Scientist: The target is a DUF4136 domain-containing protein from an unclassified Deinococcus, possibly just one domain: MRRLLALTALLPPTVHAAPTVRAPNLAALNQGQILCYDAIVEIDRREDAPKVRQAEEQIAAALRGLGLRAQEFDAAERCHRVLAFTFRMNNIGAPMLYKASLELQTLMAYDGDVDINVATIWDTEHWGADRQEVTPARVSALFREILTEQLQTFKDDYRSLASAGSRS

The starting design is a 77-residue minibinder: GITMVVRPLGPNEYNPDEILVEIRTTYDDGRVVIVRQFLPKDDDYIISYEEPDPNILDIIIFNDTTGEEKRLRVDLR

A model of the two together, with the target as the first chain:
Amino acid sequence: MRRLLALTALLPPTVHAAPTVRAPNLAALNQGQILCYDAIVEIDRREDAPKVRQAEEQIAAALRGLGLRAQEFDAAERCHRVLAFTFRMNNIGAPMLYKASLELQTLMAYDGDVDINVATIWDTEHWGADRQEVTPARVSALFREILTEQLQTFKDDYRSLASAGSRS
Amino acid sequence: GITMVVRPLGPNEYNPDEILVEIRTTYDDGRVVIVRQFLPKDDDYIISYEEPDPNILDIIIFNDTTGEEKRLRVDLR
Repeated sequence: MRRLLALTALLPPTVHAAPTVRAPNLAALNQGQILCYDAIVEIDRREDAPKVRQAEEQIAAALRGLGLRAQEFDAAERCHRVLAFTFRMNNIGAPMLYKASLELQTLMAYDGDVDINVATIWDTEHWGADRQEVTPARVSALFREILTEQLQTFKDDYRSLASAGSRS
Repeated sequence: GITMVVRPLGPNEYNPDEILVEIRTTYDDGRVVIVRQFLPKDDDYIISYEEPDPNILDIIIFNDTTGEEKRLRVDLR
């Protein structure tokens, strides 16, 4: 692939970025606008609808706990900003591999028009592997643990900006 | 100051002629903007940016192979 030879690829530390991300962009959430939220949970290339619902409920609760106005993502209504959780795991066959992310996304304009393209302006990411397929109980535990951890990171980052702003 | 890092993330599973490219922009004040785009895998690209306003980032993806340009605007306000 020749495209990257024209660009310097400076990878951030390691393939797995640290789960804690500090981004002043979370201050934009203090504008009183509604923040949409969304969740994707796929295991072995299939949607896990119960886990999607669990994620949506926990995200909504976390946002309300922060005093943010939140609503479920609606493709018919254009959300300016979306907090999006994605959990994808390939479990069948060795090795088991997963990646999970929580991202604050904002709409981008494409050649002057608002488009469905999004930019991520805050994120936290976690990935892992196991040499062997894991049990369904272990899948559920990983999902809950990571979702809780990523939401806690978001809450901590958001609260740290509120504290910094009130030091005056 | 802005630092922009571009890296490939891997092929598009649904279209083997495309790769997913991550464009990560970091500001001196700690702000981050991450843009991901599927791009043709065998073309050459020049990726650049403009900052018309401290809260506006324009990302310019120029396909050096075809001469086509894509401009993406991120509003951080």

How does it sit?

Colleague: Mainly through two strands. Binder strand 3 pairs its backbone with target T120, and strand 7 with target A109 and D111. Binder V35, L72 and V74 gather around target M108, while binder R31 rests on target P24 and N25. All structures and binding outcomes here come from computation, not measurement.

Scientist: What do E13Y and P40L do together?

Colleague: The variant scores below the start, our reference, and has no reliable pose. Binder loop residue E13 forms a salt bridge with target R45 that tyrosine cannot reproduce, while P40 in strand 4 has no stable contact. Either the lost charge or the lost proline rigidity could matter.

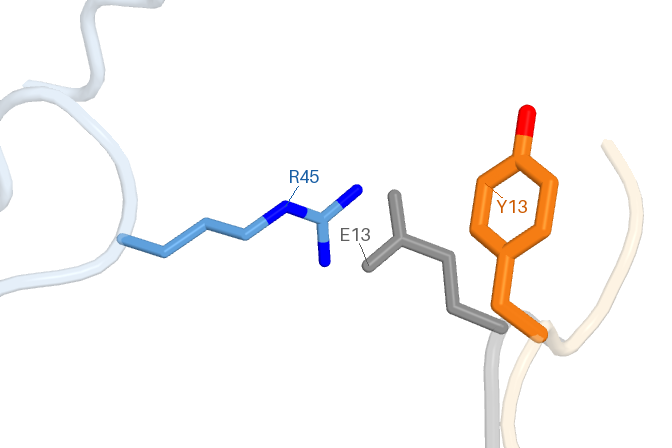
E13Y near target R45, with the variant overlaid on the earlier pose, the old side chain gray, the new orange and target residues blue. These views use one predicted model apiece and draw its polar contacts as dashes; some don't hold up in repeat predictions, and the text doesn't count them.

Scientist: And R7Y, I34G and D44E?

Colleague: That combination is inferior by the score, with no dependable placement. Of the three, only binder I34 steadily touches the target, pairing with and packing against T120. Glycine removes that side chain and favors strands poorly, a plausible cause, though the edits aren't separated.

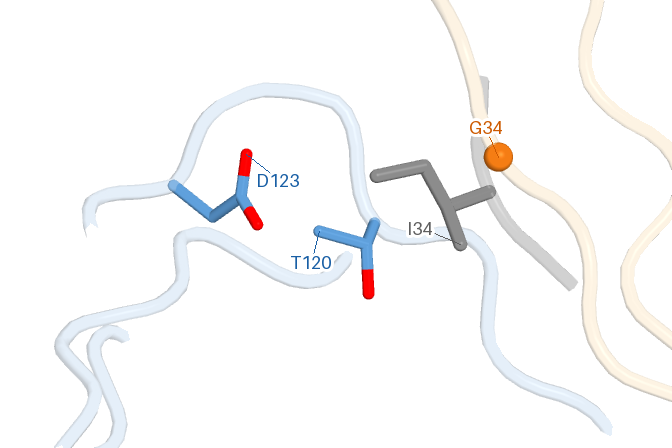
I34G beside target T120 and D123.

Scientist: How about F38N?

Colleague: It scores about level with the reference. Neither side chain at this strand 4 position holds a target contact. The pose moves and binder R71 loses a backbone hydrogen bond to target D111, at no evident cost.

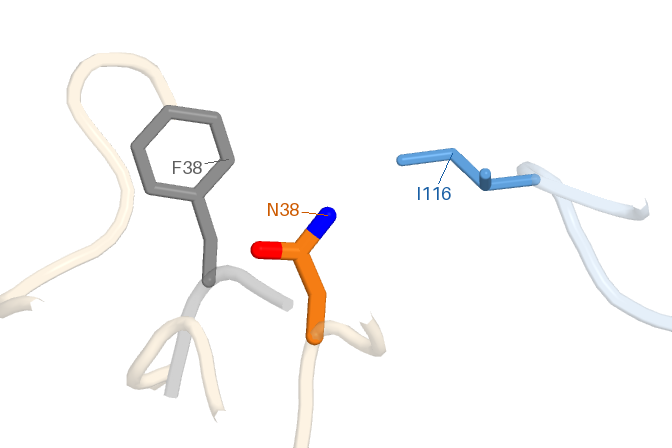
F38N near target I116.

Scientist: What about D42G with R77N?

Colleague: Essentially a tie, so the reference stays. Binder loop position 42 makes no lasting contact either way. Position 77 hydrogen-bonds to target R81 through its backbone, which asparagine supplies just as arginine does.

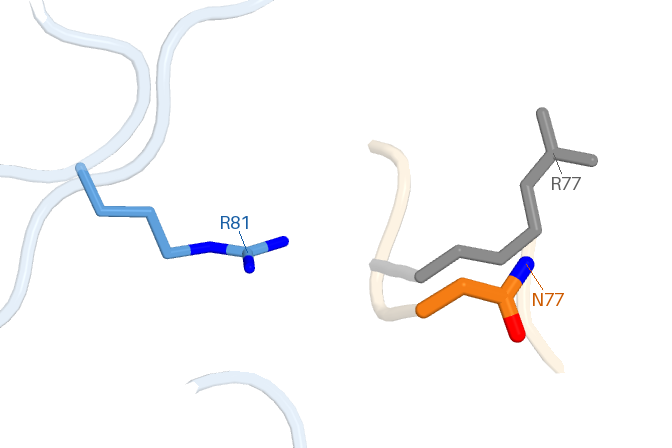
R77N beside target R81.

Scientist: What happens with V33L?

Colleague: It scores far below the reference, and the pose becomes uncertain. Binder V33 in strand 3 only grazes target A119, T120 and I121, so the contacts explain little. Perhaps longer leucine doesn't fit, or supports the strand less well than beta-branched valine.

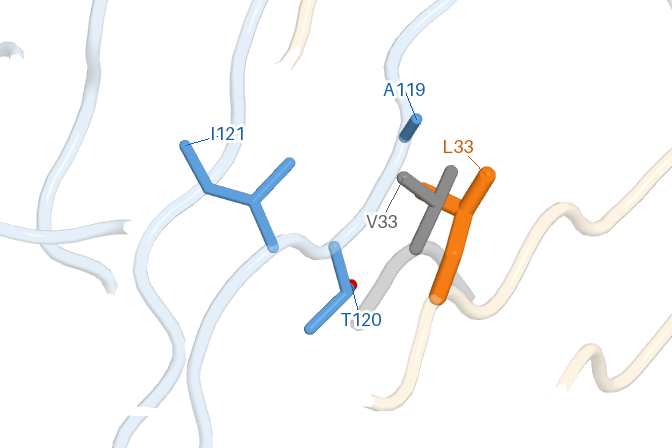
V33L beside target A119, T120 and I121.

Scientist: And I34L, V35I and I47W together?

Colleague: They are greatly inferior by the score, leaving no trustworthy pose. In the reference, binder I34 lies on target T120, binder V35 on target M108 and A119, and I47 in strand 5 has no regular contact. Reshaping the interface strand or crowding the fold with tryptophan could each be responsible.

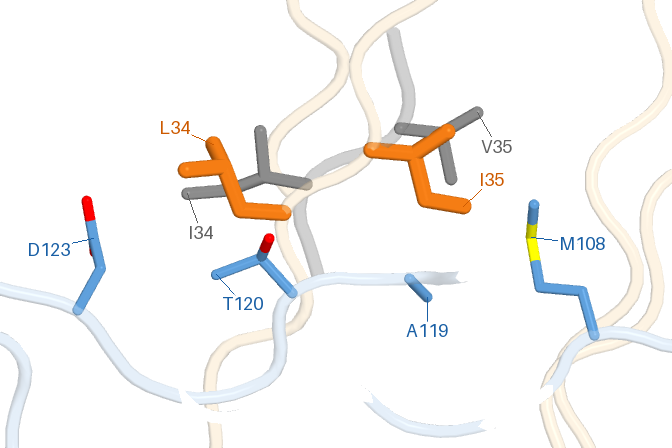
I34L and V35I among target M108, A119, T120 and D123.

Scientist: What does Q37P do?

Colleague: It scores above the start and becomes the reference. This binder loop position gives up its hydrogen bond to target N117, and proline makes no steady contact. But the pose shifts, and binder R24 gains a salt bridge with target D123. Proline may restrain the loop in a shape that suits this placement.

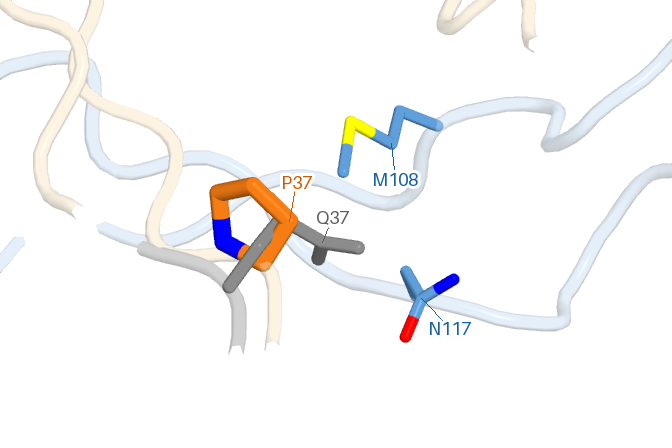
Q37P near target M108 and N117.

Scientist: And F38N on this background?

Colleague: Here it is inferior by the score. Neither residue holds on to the target, so contacts don't account for it. The same edit was neutral earlier, which suggests its effect depends on the neighboring proline or the altered pose.

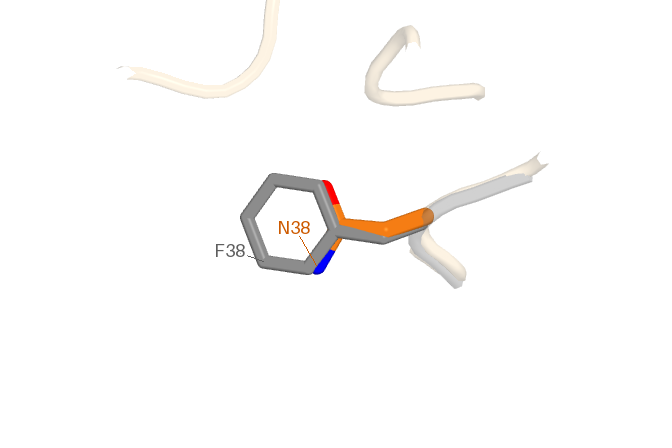
F38N, with the old binder overlaid on the new pose and no target residue close enough to draw.

Scientist: How does G30F fare?

Colleague: It is superior by the score and is carried forward. In strand 3, the binder trades glycine's backbone hydrogen bond with target R22 for phenylalanine packing against that residue. As the pose adjusts, binder R31 gains a hydrogen bond to target N25, and binder L76 packs there too. The added surface and those contacts probably outweigh the lost bond.

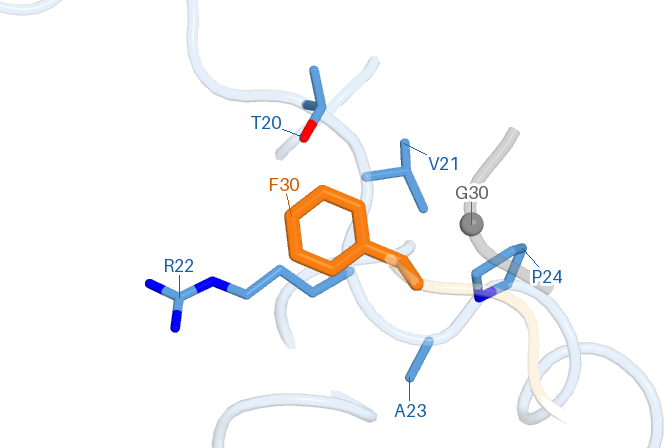
G30F alongside target T20, V21, R22, A23 and P24.

Scientist: What about R36E with R73I?

Colleague: The pair scores far below the reference, with no convincing pose. Binder loop residue R36 has a salt bridge to target E103 and a hydrogen bond to target T120; glutamate would face a like charge. Binder R73 pairs with target A109 through its backbone, which isoleucine could in principle preserve. I suspect the charge reversal, but neither edit is tested alone.

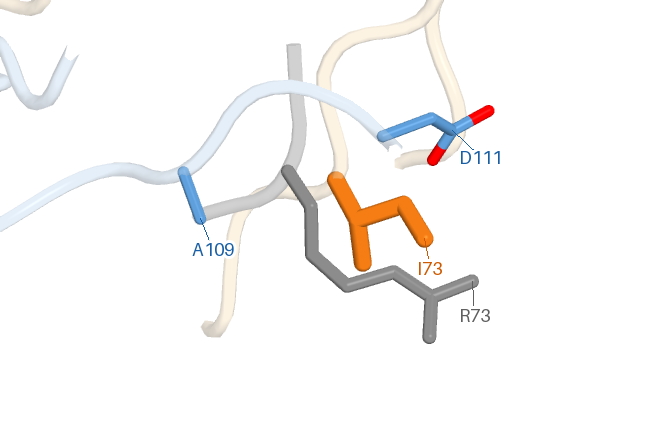
R73I near target A109 and D111, with the variant overlaid on the earlier pose.

Scientist: And V35W?

Colleague: By the score it is much inferior, and no pose is reliable. Binder V35 fits against target M108 and A119, where tryptophan's double ring is probably too bulky.

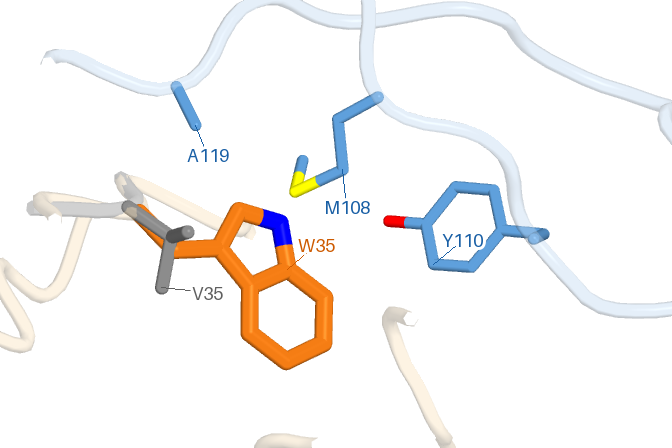
V35W near target M108, Y110 and A119, with the variant overlaid on the earlier pose.

Scientist: What comes of R31F?

Colleague: It scores far below the reference. Phenylalanine still packs on target P24 and N25, and gains a backbone hydrogen bond with target V21. However, arginine's hydrogen bond to N25 disappears, as does binder L76's packing there. This helical patch seems to prefer a side chain that can both pack and hydrogen-bond.

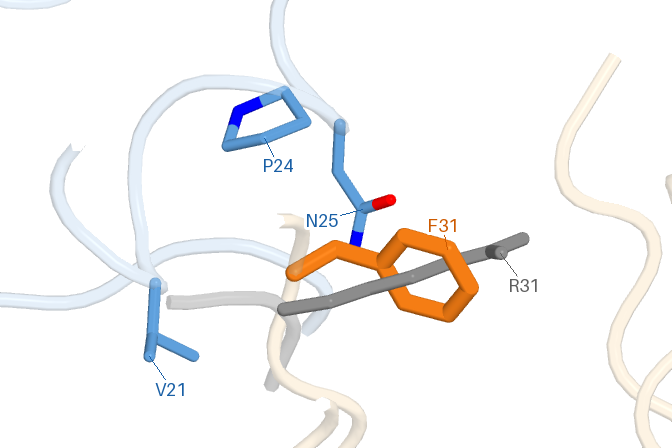
R31F beside target V21, P24 and N25.

Scientist: How about F30Q with L72Y?

Colleague: That variant is superior by the score and takes over as the reference. Binder Q30 packs on target P24 rather than R22. In strand 7, Y72 keeps leucine's contacts with target M108 and Y110, offering them a broader, aromatic face. Binder V32 also picks up target W122. The credit can't be divided between the edits.

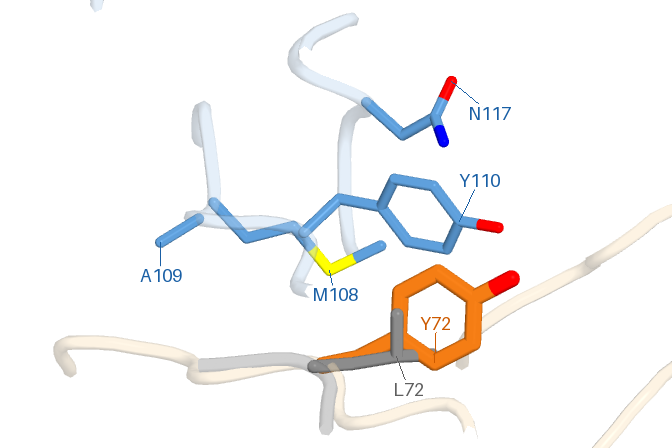
L72Y among target M108, A109, Y110 and N117.

Scientist: And F38N, Y49F and K70V?

Colleague: Together they score far below the reference. Binder positions 38 and 49, in strands 4 and 5, have no persistent target contact before or after. In strand 7, V70 keeps lysine's packing on target Y110 but loses its hydrogen bond. That loss could contribute, as could changes within the binder's fold.

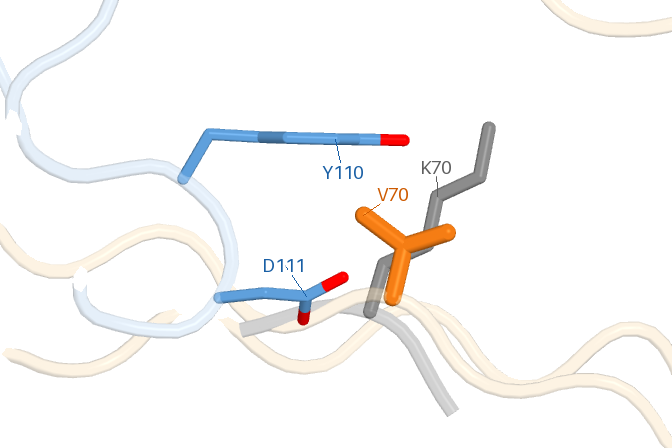
K70V beside target Y110 and D111.

Scientist: What about T25F, V35I and K70V?

Colleague: This variant scores above the reference and replaces it. Binder I35 keeps its packing on target M108 and A119 with one more carbon. V70 moves from target Y110 to V114, which binder Y72 now touches too, plausibly forming a better hydrophobic cluster. Position 25 in strand 2 makes no steady contact either way.

Binder R7 also leaves the like charge of target K99, although binder V32 loses target W122 and binder R36 its hydrogen bond to target T120. No edit is isolated, but V35I and K70V evidently don't explain the earlier declines by themselves.

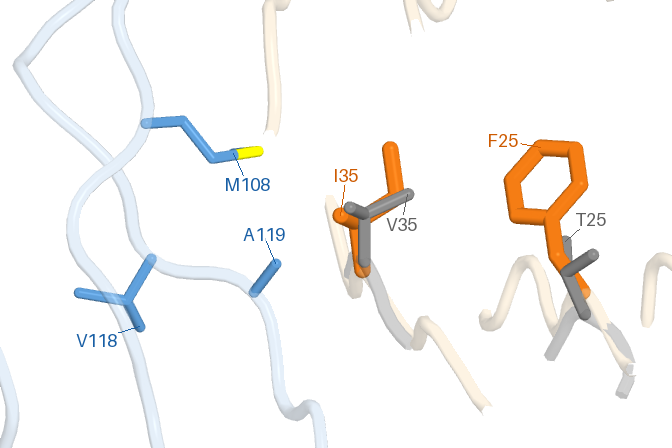
V35I and T25F, shown with target M108, V118 and A119.

Scientist: Which design is best overall?

Colleague: That last variant, which scores far above the start and has a confidently predicted interface. It carries T25F, G30Q, V35I, Q37P, K70V and L72Y: GITMVVRPLGPNEYNPDEILVEIRFTYDDQRVVIIRPFLPKDDDYIISYEEPDPNILDIIIFNDTTGEEVRYRVDLR

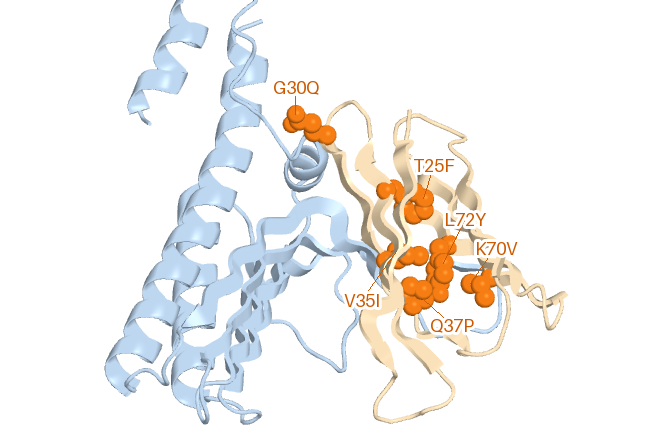
The final complex, with the target pale blue, the binder pale orange and side chains that differ from the start as orange spheres.

Scientist: So what does this target want from a binder?

Colleague: The predictions favor two paired strands, with binder 34 bonding to target T120, and binder 71 and 73 to target D111 and A109. They favor medium hydrophobic side chains at binder 35 and 74 against target M108 and A119, tyrosine at 72 and valine at 70 near target V114, and leucine at 76 on target I121. Binder arginines suit 24 and 36, opposite target D123 and E103, and 31, against target P24 and N25. Proline suits binder 37, and 30 appears to benefit from a side chain that packs.

They disfavor leucine at binder 33, tryptophan at 35, phenylalanine at 31, and asparagine at 38 alongside P37. Replacing binder I34 or reversing the charge at 36 also looks risky, though that evidence comes only from combined edits.